Side-chain changes in an antibody Fv against a minor tail protein

The starting design was an antibody Fv that sat against a minor tail protein, possibly a single domain of it, using loops from its heavy chain (HC) and light chain (LC). All structures and binding effects described here were computed, not measured.

Target: MAVGRRFHSVTQRLTGAPVATGDTVVWRAPWPCRVTHIRAYRTGGAANAVNAKINSTNVLSANLTAGSSAFASGATDQTDDAGVGSGKMAAGDVLAFTVVSGDGTLLVLQADIEIDKDVTEL

Starting design: VH: QVQLKESGPGLVAPSQSLSITCTVSGFSLKHFQVSWIRQPPGKGLEWLGVIQGDGSAHYNSAFLSRLSISKDNSKSQVFLKMNSLQTDDTAIYYCVRFTNNGLDVWGAGTTVTVSS VL: DVLMTQTPLSLPVSLGDQASISCRSSQSLVGAGGYSFLEWYLQKPGQSPQLLIYKASDRFSGVPDRFSGSGSGTDFTLKINRVEAEDLGLYYCFQNAYFPWTFGGGTKLEIK

Computed backbone of the complex, before any changes:
């Protein structure tokens, strides 16, 4: 098998009346990687704004409004190797989903993760 | 440097449609959000809607039936379309970048007058 | 919709005075981290609005420290310590916690 890209997906379902605001820790990266997208789907209520954090730093530079008929998605800047919006994670970094605001009663949250090219070399 | 520039028709007859183009520079529409805001003469600011990086849009419910926001990432353009104009749709229309730190960069605005 | 009520509608001042503008929301704007999704904007005559304060109290880059925001939940205040001529214009509060996002009605800061 030739060395190829590796992908991982982290998902979280949250419920409430409405879903509580705040952070939910969902993953600790075992190897270097990049969050490429945050995706969000809501039912109930009128809207939710969401984000994610790598340790304490926001993944998206603008909070994502969850979709109600399809997932909404926010992309990281995959050309940036550092800073807010890049999605870079070192091994040991912690990913959390943030419910920023809103009144949805169900949120489905997803982070798409691409493994760093350096760790995919064999 | 981050800039947004609106280009609109100026004068529009009642019952017709409005189309405004917002051309952005200095940031990527794939990663940032753009909001549309208007200001009728002598009145306050009114939020119309926002378009997200993935092209999904959210609208003020007062305009939902006649408002459409879209974009072309490759042209760095955001589009506002509003149908069924009335004279009270006369306003300055702004496109504005939205971030976690608020509406941080505003276009200069384009004046649209709805008059027979 | 979240109603944003600003008072006063007009605020006459002399240069060097302290000015205080109130904004009240019809529901709590508190979100993640316990901060409120309330922003303040200044529109100088003939110009587009400009961001002053976000998250109720954080000054935007380049905003002088004579501007301060305070409050949480439903009651918010913008204070201007020692008003300067360049501070004159229309002030708006804005919430982005709930769709539709809404502005207050505005406060005109003007010379007595």
């Amino acid at each position: 098998m030739a060395v190829g890209r590796r992908f991982h997906s982290v998902t979280q379902r949250l419920t409430g009346a409405p879903v509580a605001t705040g952070d939910t820790v969902v993953w600790r990266a075992p190897w270097p990687c990049r969050v490429t997208h945050i995706r969000a789907y809501r039912t109930g209520g009128a809207a939710n704004a969401v984000n994610a954090k790598i340790n304490s730093t926001n993944v998206l530079s603008a909070n994502l409004t969850a979709g109600s008929s399809a997932f909404a998605s926010g992309a990281t800047d995959q050309t940036d190797d550092a800073g807010v919006g890049s999605g870079k994670m070192a091994a040991g970094d912690v990913l959390a989903f943030t419910v920023v605001s809103g009144d949805g009663t169900l949120l489905v949250l997803q982070a798409d993760i691409e493994i760093d090219k350096d760790v995919t070399e064999l | 440097q981050v800039q947004l520039k609106e280009s609109g028709p100026g004068l529009v007859a009642p019952s017709q449609s409005l189309s405004i183009t917002c051309t952005v520079s200095g940031f990527s529409l794939k990663h940032f959000q753009v909001s549309w805001i208007r200001q009728p003469p002598g009145k306050g600011l009114e939020w119309l809607g926002v378009i997200q990086g993935d092209g999904s849009a959210h609208y003020n419910s007062a305009f939902l039936s006649r408002l459409s926001i879209s974009k072309d990432n490759s042209k760095s353009q955001v589009f506002l379309k509003m149908n069924s104009l009335q004279t009270d749709d006369t306003a300055i229309y702004y496109c504005v970048r939205f971030t976690n730190n608020g509406l941080d960069v505003w276009g200069a605005g384009t004046t649209v007058t709805v008059s027979s | 919709d979240v109603l944003m009520t600003q008072t006063p509608l007009s605020l006459p001042v002399s240069l060097g005075d302290q000015a205080s503008i109130s904004c009240r929301s019809s529901q709590s704007l508190v979100g993640a981290g316990g901060y409120s999704f309330l922003e303040w904007y200044l529109q100088k005559p003939g110009q587009s609005p400009q961001l002053l304060i976000y998250k109720a109290s954080d000054r935007f880059s380049g905003v002088p420290d004579r501007f301060s925001g305070s409050g949480s939940g439903t009651d918010f205040t913008l204070k201007i310590n020692r008003v300067e001529a360049e501070d004159l214009g229309l002030y708006y509060c804005f919430q982005n916690a709930y769709f539709p996002w809404t502005f207050g009605g505005g406060t005109k800061l003007e010379i007595k």

Numbering runs sequentially along each chain, and residues without an HC or LC label belong to the target.

The heavy chain mostly hydrogen-bonded to the target's backbone. In CDR-H1, HC His31 bonded to Thr76 and HC Gln33 to Asn63. In CDR-H2, HC Gln52 bonded to Thr65 and HC Asp54 to Ser73, while HC Asn100 in CDR-H3 engaged the loop from Leu60 to Asn63. The light chain lay along Val100, Ser101 and Gly102, with LC Phe99 resting on Ala47 and Thr65. Each variant was compared with its parent, the best design up to that point.

The binder bearing HC Q52L/N100K was predicted to underperform the parent by a wide margin. HC Gln52 had packed against Thr65 and bonded to its backbone, and HC Asn100 had bonded to the backbones of Leu60, Ser61 and Asn63. An amide can both donate and accept hydrogen bonds, whereas leucine's side chain does neither and lysine's only donates. That may explain the loss, although the variant could not be placed reliably. Both changes were discarded.

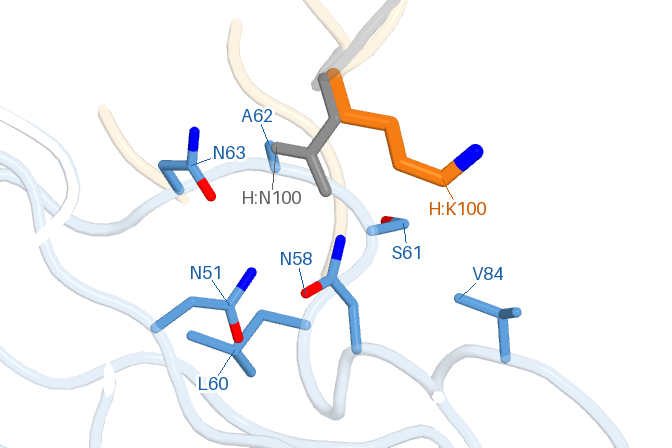
HC N100K is overlaid on the parent's pose near Leu60, Ser61 and Asn63, with the old side chain gray, the new one orange and target residues blue. Dashes in these pictures mark polar contacts in a single prediction; the text goes by what most predictions agree on, which may be fewer bonds.

The HC D54T/H58Q variant was modelled to bind far less tightly than the parent and was dropped. In CDR-H2, HC Asp54 had bonded to the Ser73 backbone and HC His58 had leaned on Thr65. Threonine, which branches close to the main chain, may have been unable to reproduce that bond, but the new contacts were uncertain and neither change was tested alone.

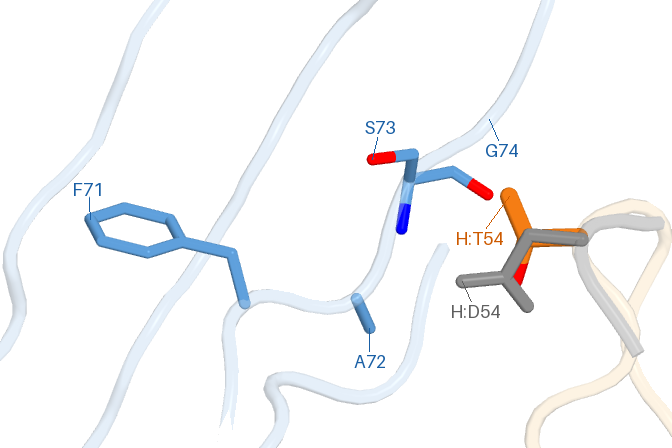
HC D54T is overlaid on the parent's pose beside Ala72 and Ser73.

Predicted affinity after HC D54E with LC A97Q stood far below that of the parent, which was retained. Glutamate kept the charge facing Ser73 but carried it one carbon farther out. LC Ala97 in CDR-L3 had bonded to Ser101 through its own backbone, which requires no larger side chain. Extra length at either site could have disturbed the fit, though no dependable pose emerged to show it.

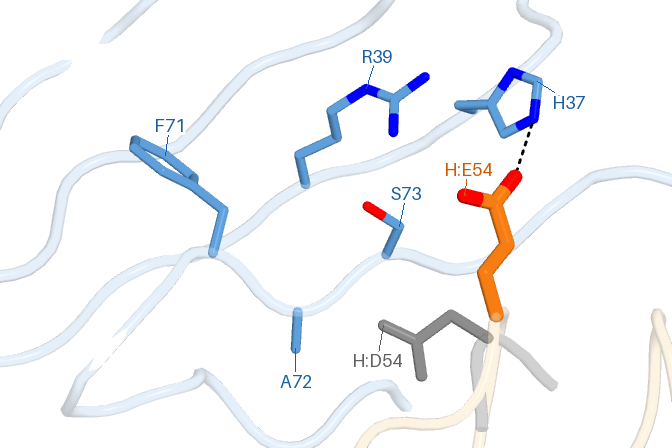
HC D54E is shown with Arg39, Ala72 and Ser73.

The HC F32M/D54W/S56H variant was expected to bind far less avidly than the parent and was set aside. HC Phe32 had only grazed Ser61, as HC Ser56 had Ala72. The most evident sacrifice was the aspartate bonded to Ser73, exchanged for a bulky indole. With three changes and an unresolved binding mode, that remained only a plausible cause.

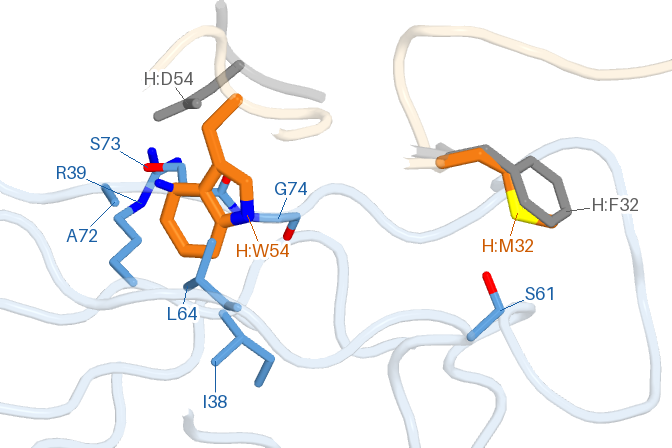
HC F32M/D54W is superimposed on the parent's pose near Ser61, Ala72 and Ser73.

The computed outcome of HC D54N/F98S was a large loss of binding, so the parent stayed. Asparagine preserved the shape of HC Asp54 but removed its charge and swapped an acceptor oxygen for a donor group, which might suit the Ser73 backbone less well. HC Phe98 in CDR-H3 had scarcely reached Ala62, yet shrinking it to polar serine could have loosened that loop. The variant's own contacts could not be assigned.

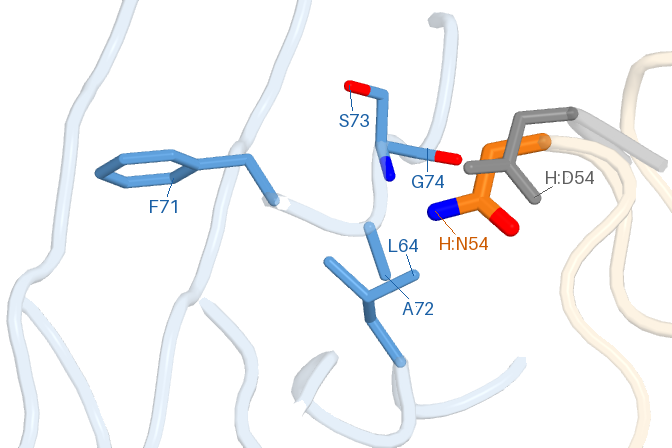
HC D54N is laid onto the parent's pose beside Ala72, Ser73 and Gly74.

For this binder, HC H31W/D54F with LC G31L was predicted to hinder binding severely and was not kept. HC His31 had nestled against Ala75 and Asp77 while bonding to Thr76, and phenylalanine could not replace the bond from HC Asp54 to Ser73. LC Gly31 in CDR-L1 had just brushed Thr21 and Val100. All three replacements added bulk, so crowding was possible, but there was no trustworthy complex to inspect.

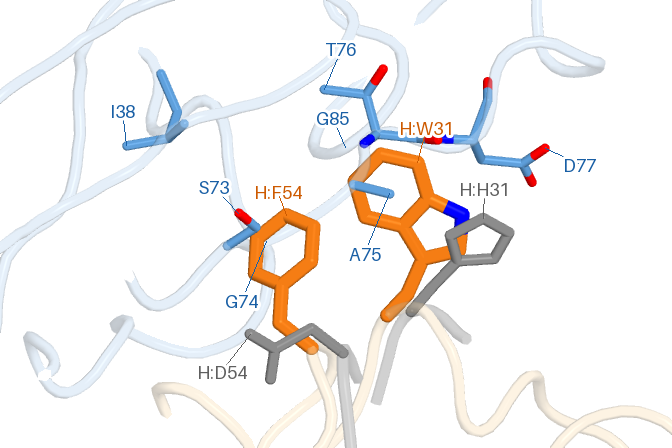
HC H31W/D54F is overlaid on the parent's pose near Ser73, Ala75, Thr76 and Asp77.

The binder bearing LC G31Q/F99R fell far short of the parent in the predictions and was discarded. The ring of LC Phe99 in CDR-L3 had covered Ala47 and Thr65, whose methyl groups offer a small nonpolar patch. Flexible, charged arginine probably matched that patch poorly, although the glutamine introduced near Thr21 and Val100 may also have mattered. The variant's placement was uncertain.

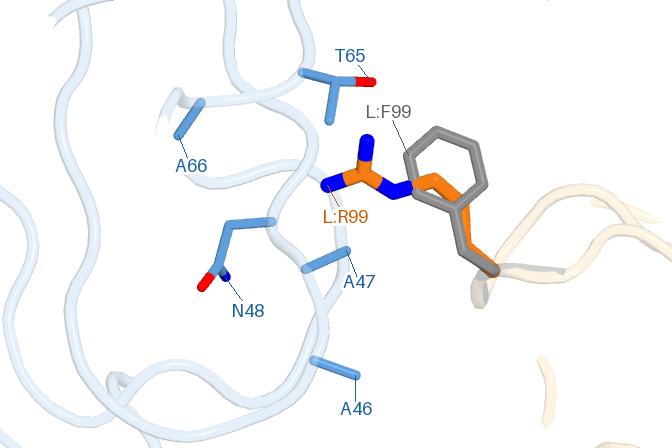
LC F99R is superimposed on the parent's pose beside Ala47 and Thr65.

The variant combining HC F32Y with LC A32G/F37L was predicted to bind more tightly than the parent. HC Tyr32 skimmed Ser61 just as phenylalanine had. LC Gly32 kept the backbone-to-backbone bond with Val100 but gave up alanine's packing there, and LC Leu37 touched Val100 more lightly than the ring it replaced. These contacts did not explain the gain. All three changes were carried forward into the new parent.

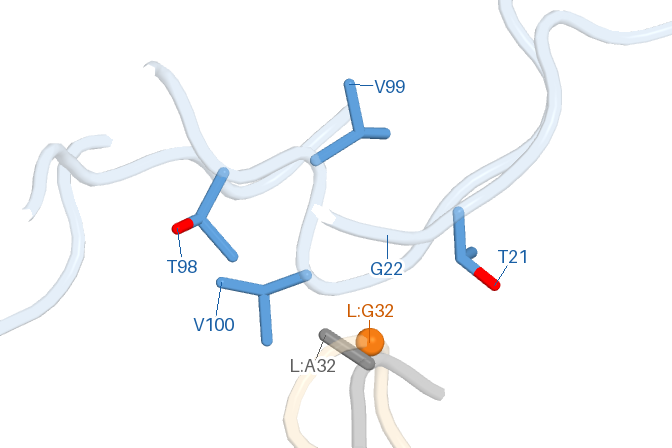
LC A32G is shown with Thr21, Val99 and Val100.

Modelled affinity after HC Q33N/F98V stood above that of the parent. The shorter HC Asn33 still bonded to the Asn63 backbone but no longer packed against Ala62. HC Phe98 had rested on Ala62 in this parent, whereas valine hardly reached it. Elsewhere, HC Tyr32 settled onto Ser61 and LC Leu37 onto Val100, while HC Asn100 lost its bond to the Asn63 side chain. The smaller residues may have let neighboring loops seat more closely. This variant became the parent.

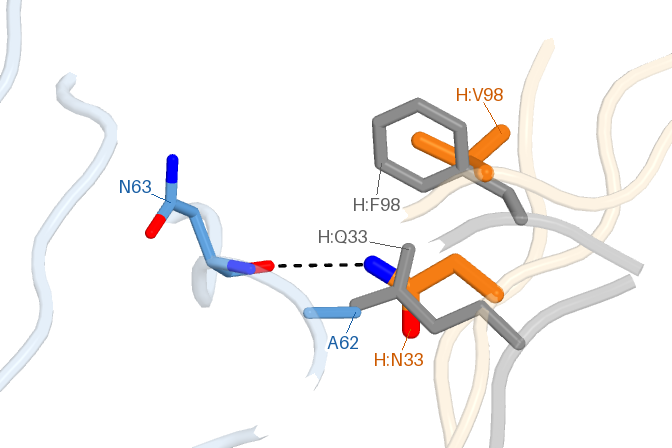
HC Q33N/F98V is shown beside Ala62 and Asn63.

The HC Y32V/Q52L variant was expected to bind much less avidly than the parent and was dropped. It removed the ring lying against Ser61 and the amide bonded to the Thr65 backbone, and it yielded no reliable pose. HC Q52L had now appeared in two large losses, suggesting that the amide mattered, though each time another change accompanied it.

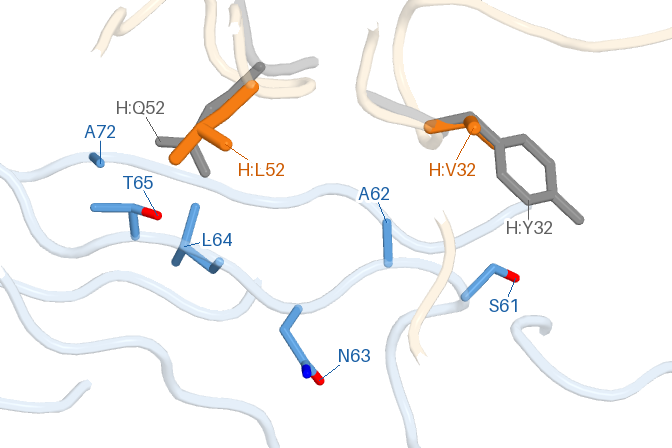
HC Y32V/Q52L is laid onto the parent's pose near Ser61 and Thr65.

The predicted outcome of HC N33E with LC G31Q/L37G was a steep loss of binding, leaving the parent in place. Glutamate's charged side chain cannot donate a hydrogen bond, as HC Asn33 may have done to the Asn63 backbone. Glycine removed the packing of LC Leu37 on Val100, and glutamine added bulk nearby at LC position 31. Any of these could have contributed, and the new contacts remained unknown.

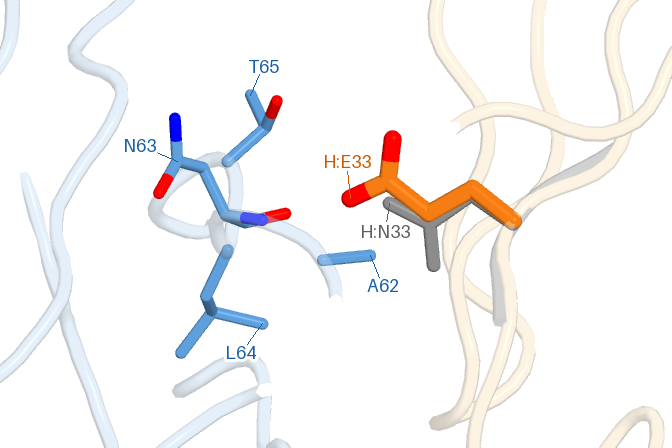
HC N33E is overlaid on the parent's pose beside Ala62, Asn63 and Leu64.

For this binder, HC H31N with LC L37D was computed to hinder binding greatly and was set aside. Asparagine offered less surface than HC His31 had laid against Ala75 and Asp77. Aspartate put a charge where leucine had met the nonpolar Val100, and burying an unpaired charge is usually costly. Without a credible pose, both explanations stayed tentative.

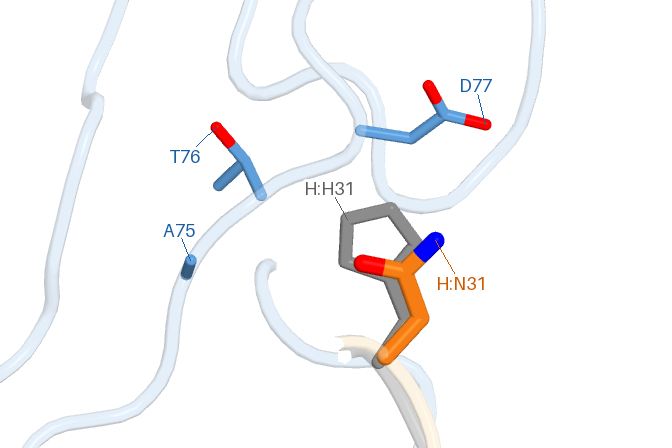
HC H31N is superimposed on the parent's pose near Ala75, Thr76 and Asp77.

The binder bearing HC H31K/H58Q was predicted to underperform the parent. HC Lys31 lay against Ser61 and Asp77 and formed a salt bridge with the latter, but lost histidine's contacts with Ala75 and Thr76. HC Gln58 still rested on Thr65, while LC Leu37 lost its packing against Val100. A surface salt bridge competes with water, and this one apparently did not offset the other effects. Neither change was kept.

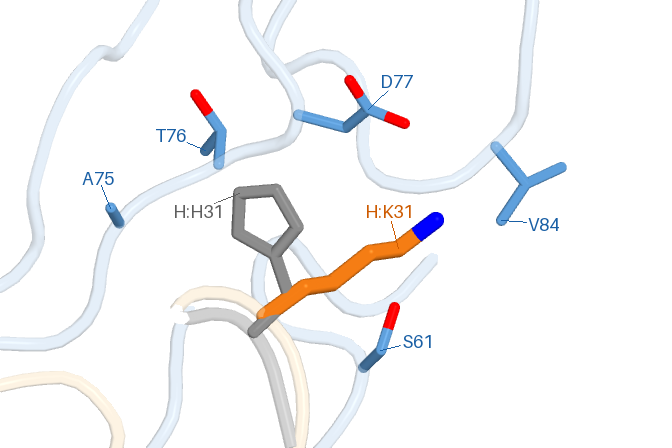
HC H31K is shown with Ser61, Thr76 and Asp77.

The variant combining HC H31R with LC G32Y was modelled to bind more tightly than the parent. HC Arg31 packed along Thr76 and Asp77 without histidine's backbone bond. LC Tyr32 retained the main-chain bond with Val100, spread over Ala20, Val99, Val100 and Ser101, and bonded to the backbones of Val19 and Gly102. A ring tipped with a hydroxyl suits such a largely nonpolar patch edged by backbone, making tyrosine the likelier contributor, though it was not tested alone. Both changes were kept.

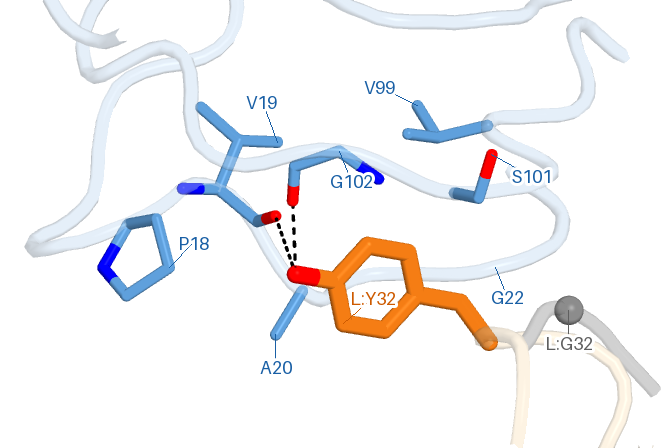
LC G32Y is shown among Val19, Ala20, Val99, Ser101 and Gly102.

That variant was the best overall and was predicted to bind far better than the start. It carried HC H31R/F32Y/Q33N/F98V and LC A32Y/F37L, and its interface was modelled with confidence.

Final design: VH: QVQLKESGPGLVAPSQSLSITCTVSGFSLKRYNVSWIRQPPGKGLEWLGVIQGDGSAHYNSAFLSRLSISKDNSKSQVFLKMNSLQTDDTAIYYCVRVTNNGLDVWGAGTTVTVSS VL: DVLMTQTPLSLPVSLGDQASISCRSSQSLVGYGGYSLLEWYLQKPGQSPQLLIYKASDRFSGVPDRFSGSGSGTDFTLKINRVEAEDLGLYYCFQNAYFPWTFGGGTKLEIK

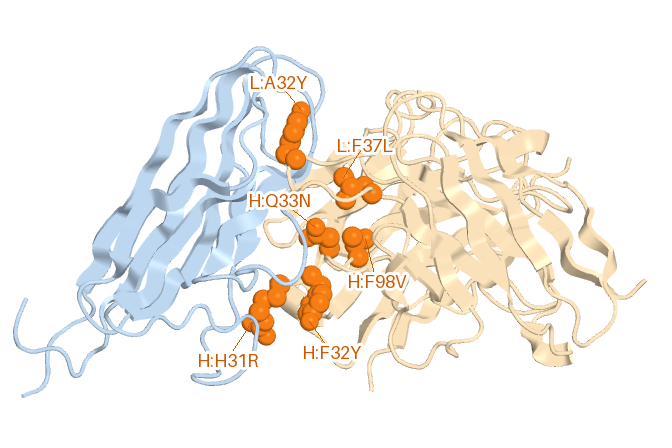
The final complex shows the target in pale blue and the binder in pale orange, with side chains that differ from the start as orange spheres.

Taken together, the predictions favored polar heavy-chain residues that bond to the target's backbone: HC Asn100 at Leu60, Ser61 and Asn63, HC Asn33 at Asn63, HC Gln52 at Thr65 and HC Asp54 at Ser73. Around these they favored packing by HC Arg31 on Thr76 and Asp77, HC Tyr32 on Ser61 and HC His58 on Thr65, with a compact nonpolar residue at HC position 98. On the light chain they favored LC Tyr32 and LC Leu37 around Val100, and the ring of LC Phe99 over Ala47 and Thr65.

The predictions disfavored every variant that replaced HC Asp54, even conservatively, as well as those that removed the amide at HC position 52 or 100, enlarged LC Gly31, or put a charge at HC position 33 or LC position 37 or 99. Because changes always came in combination, each of these single-position preferences remains an inference.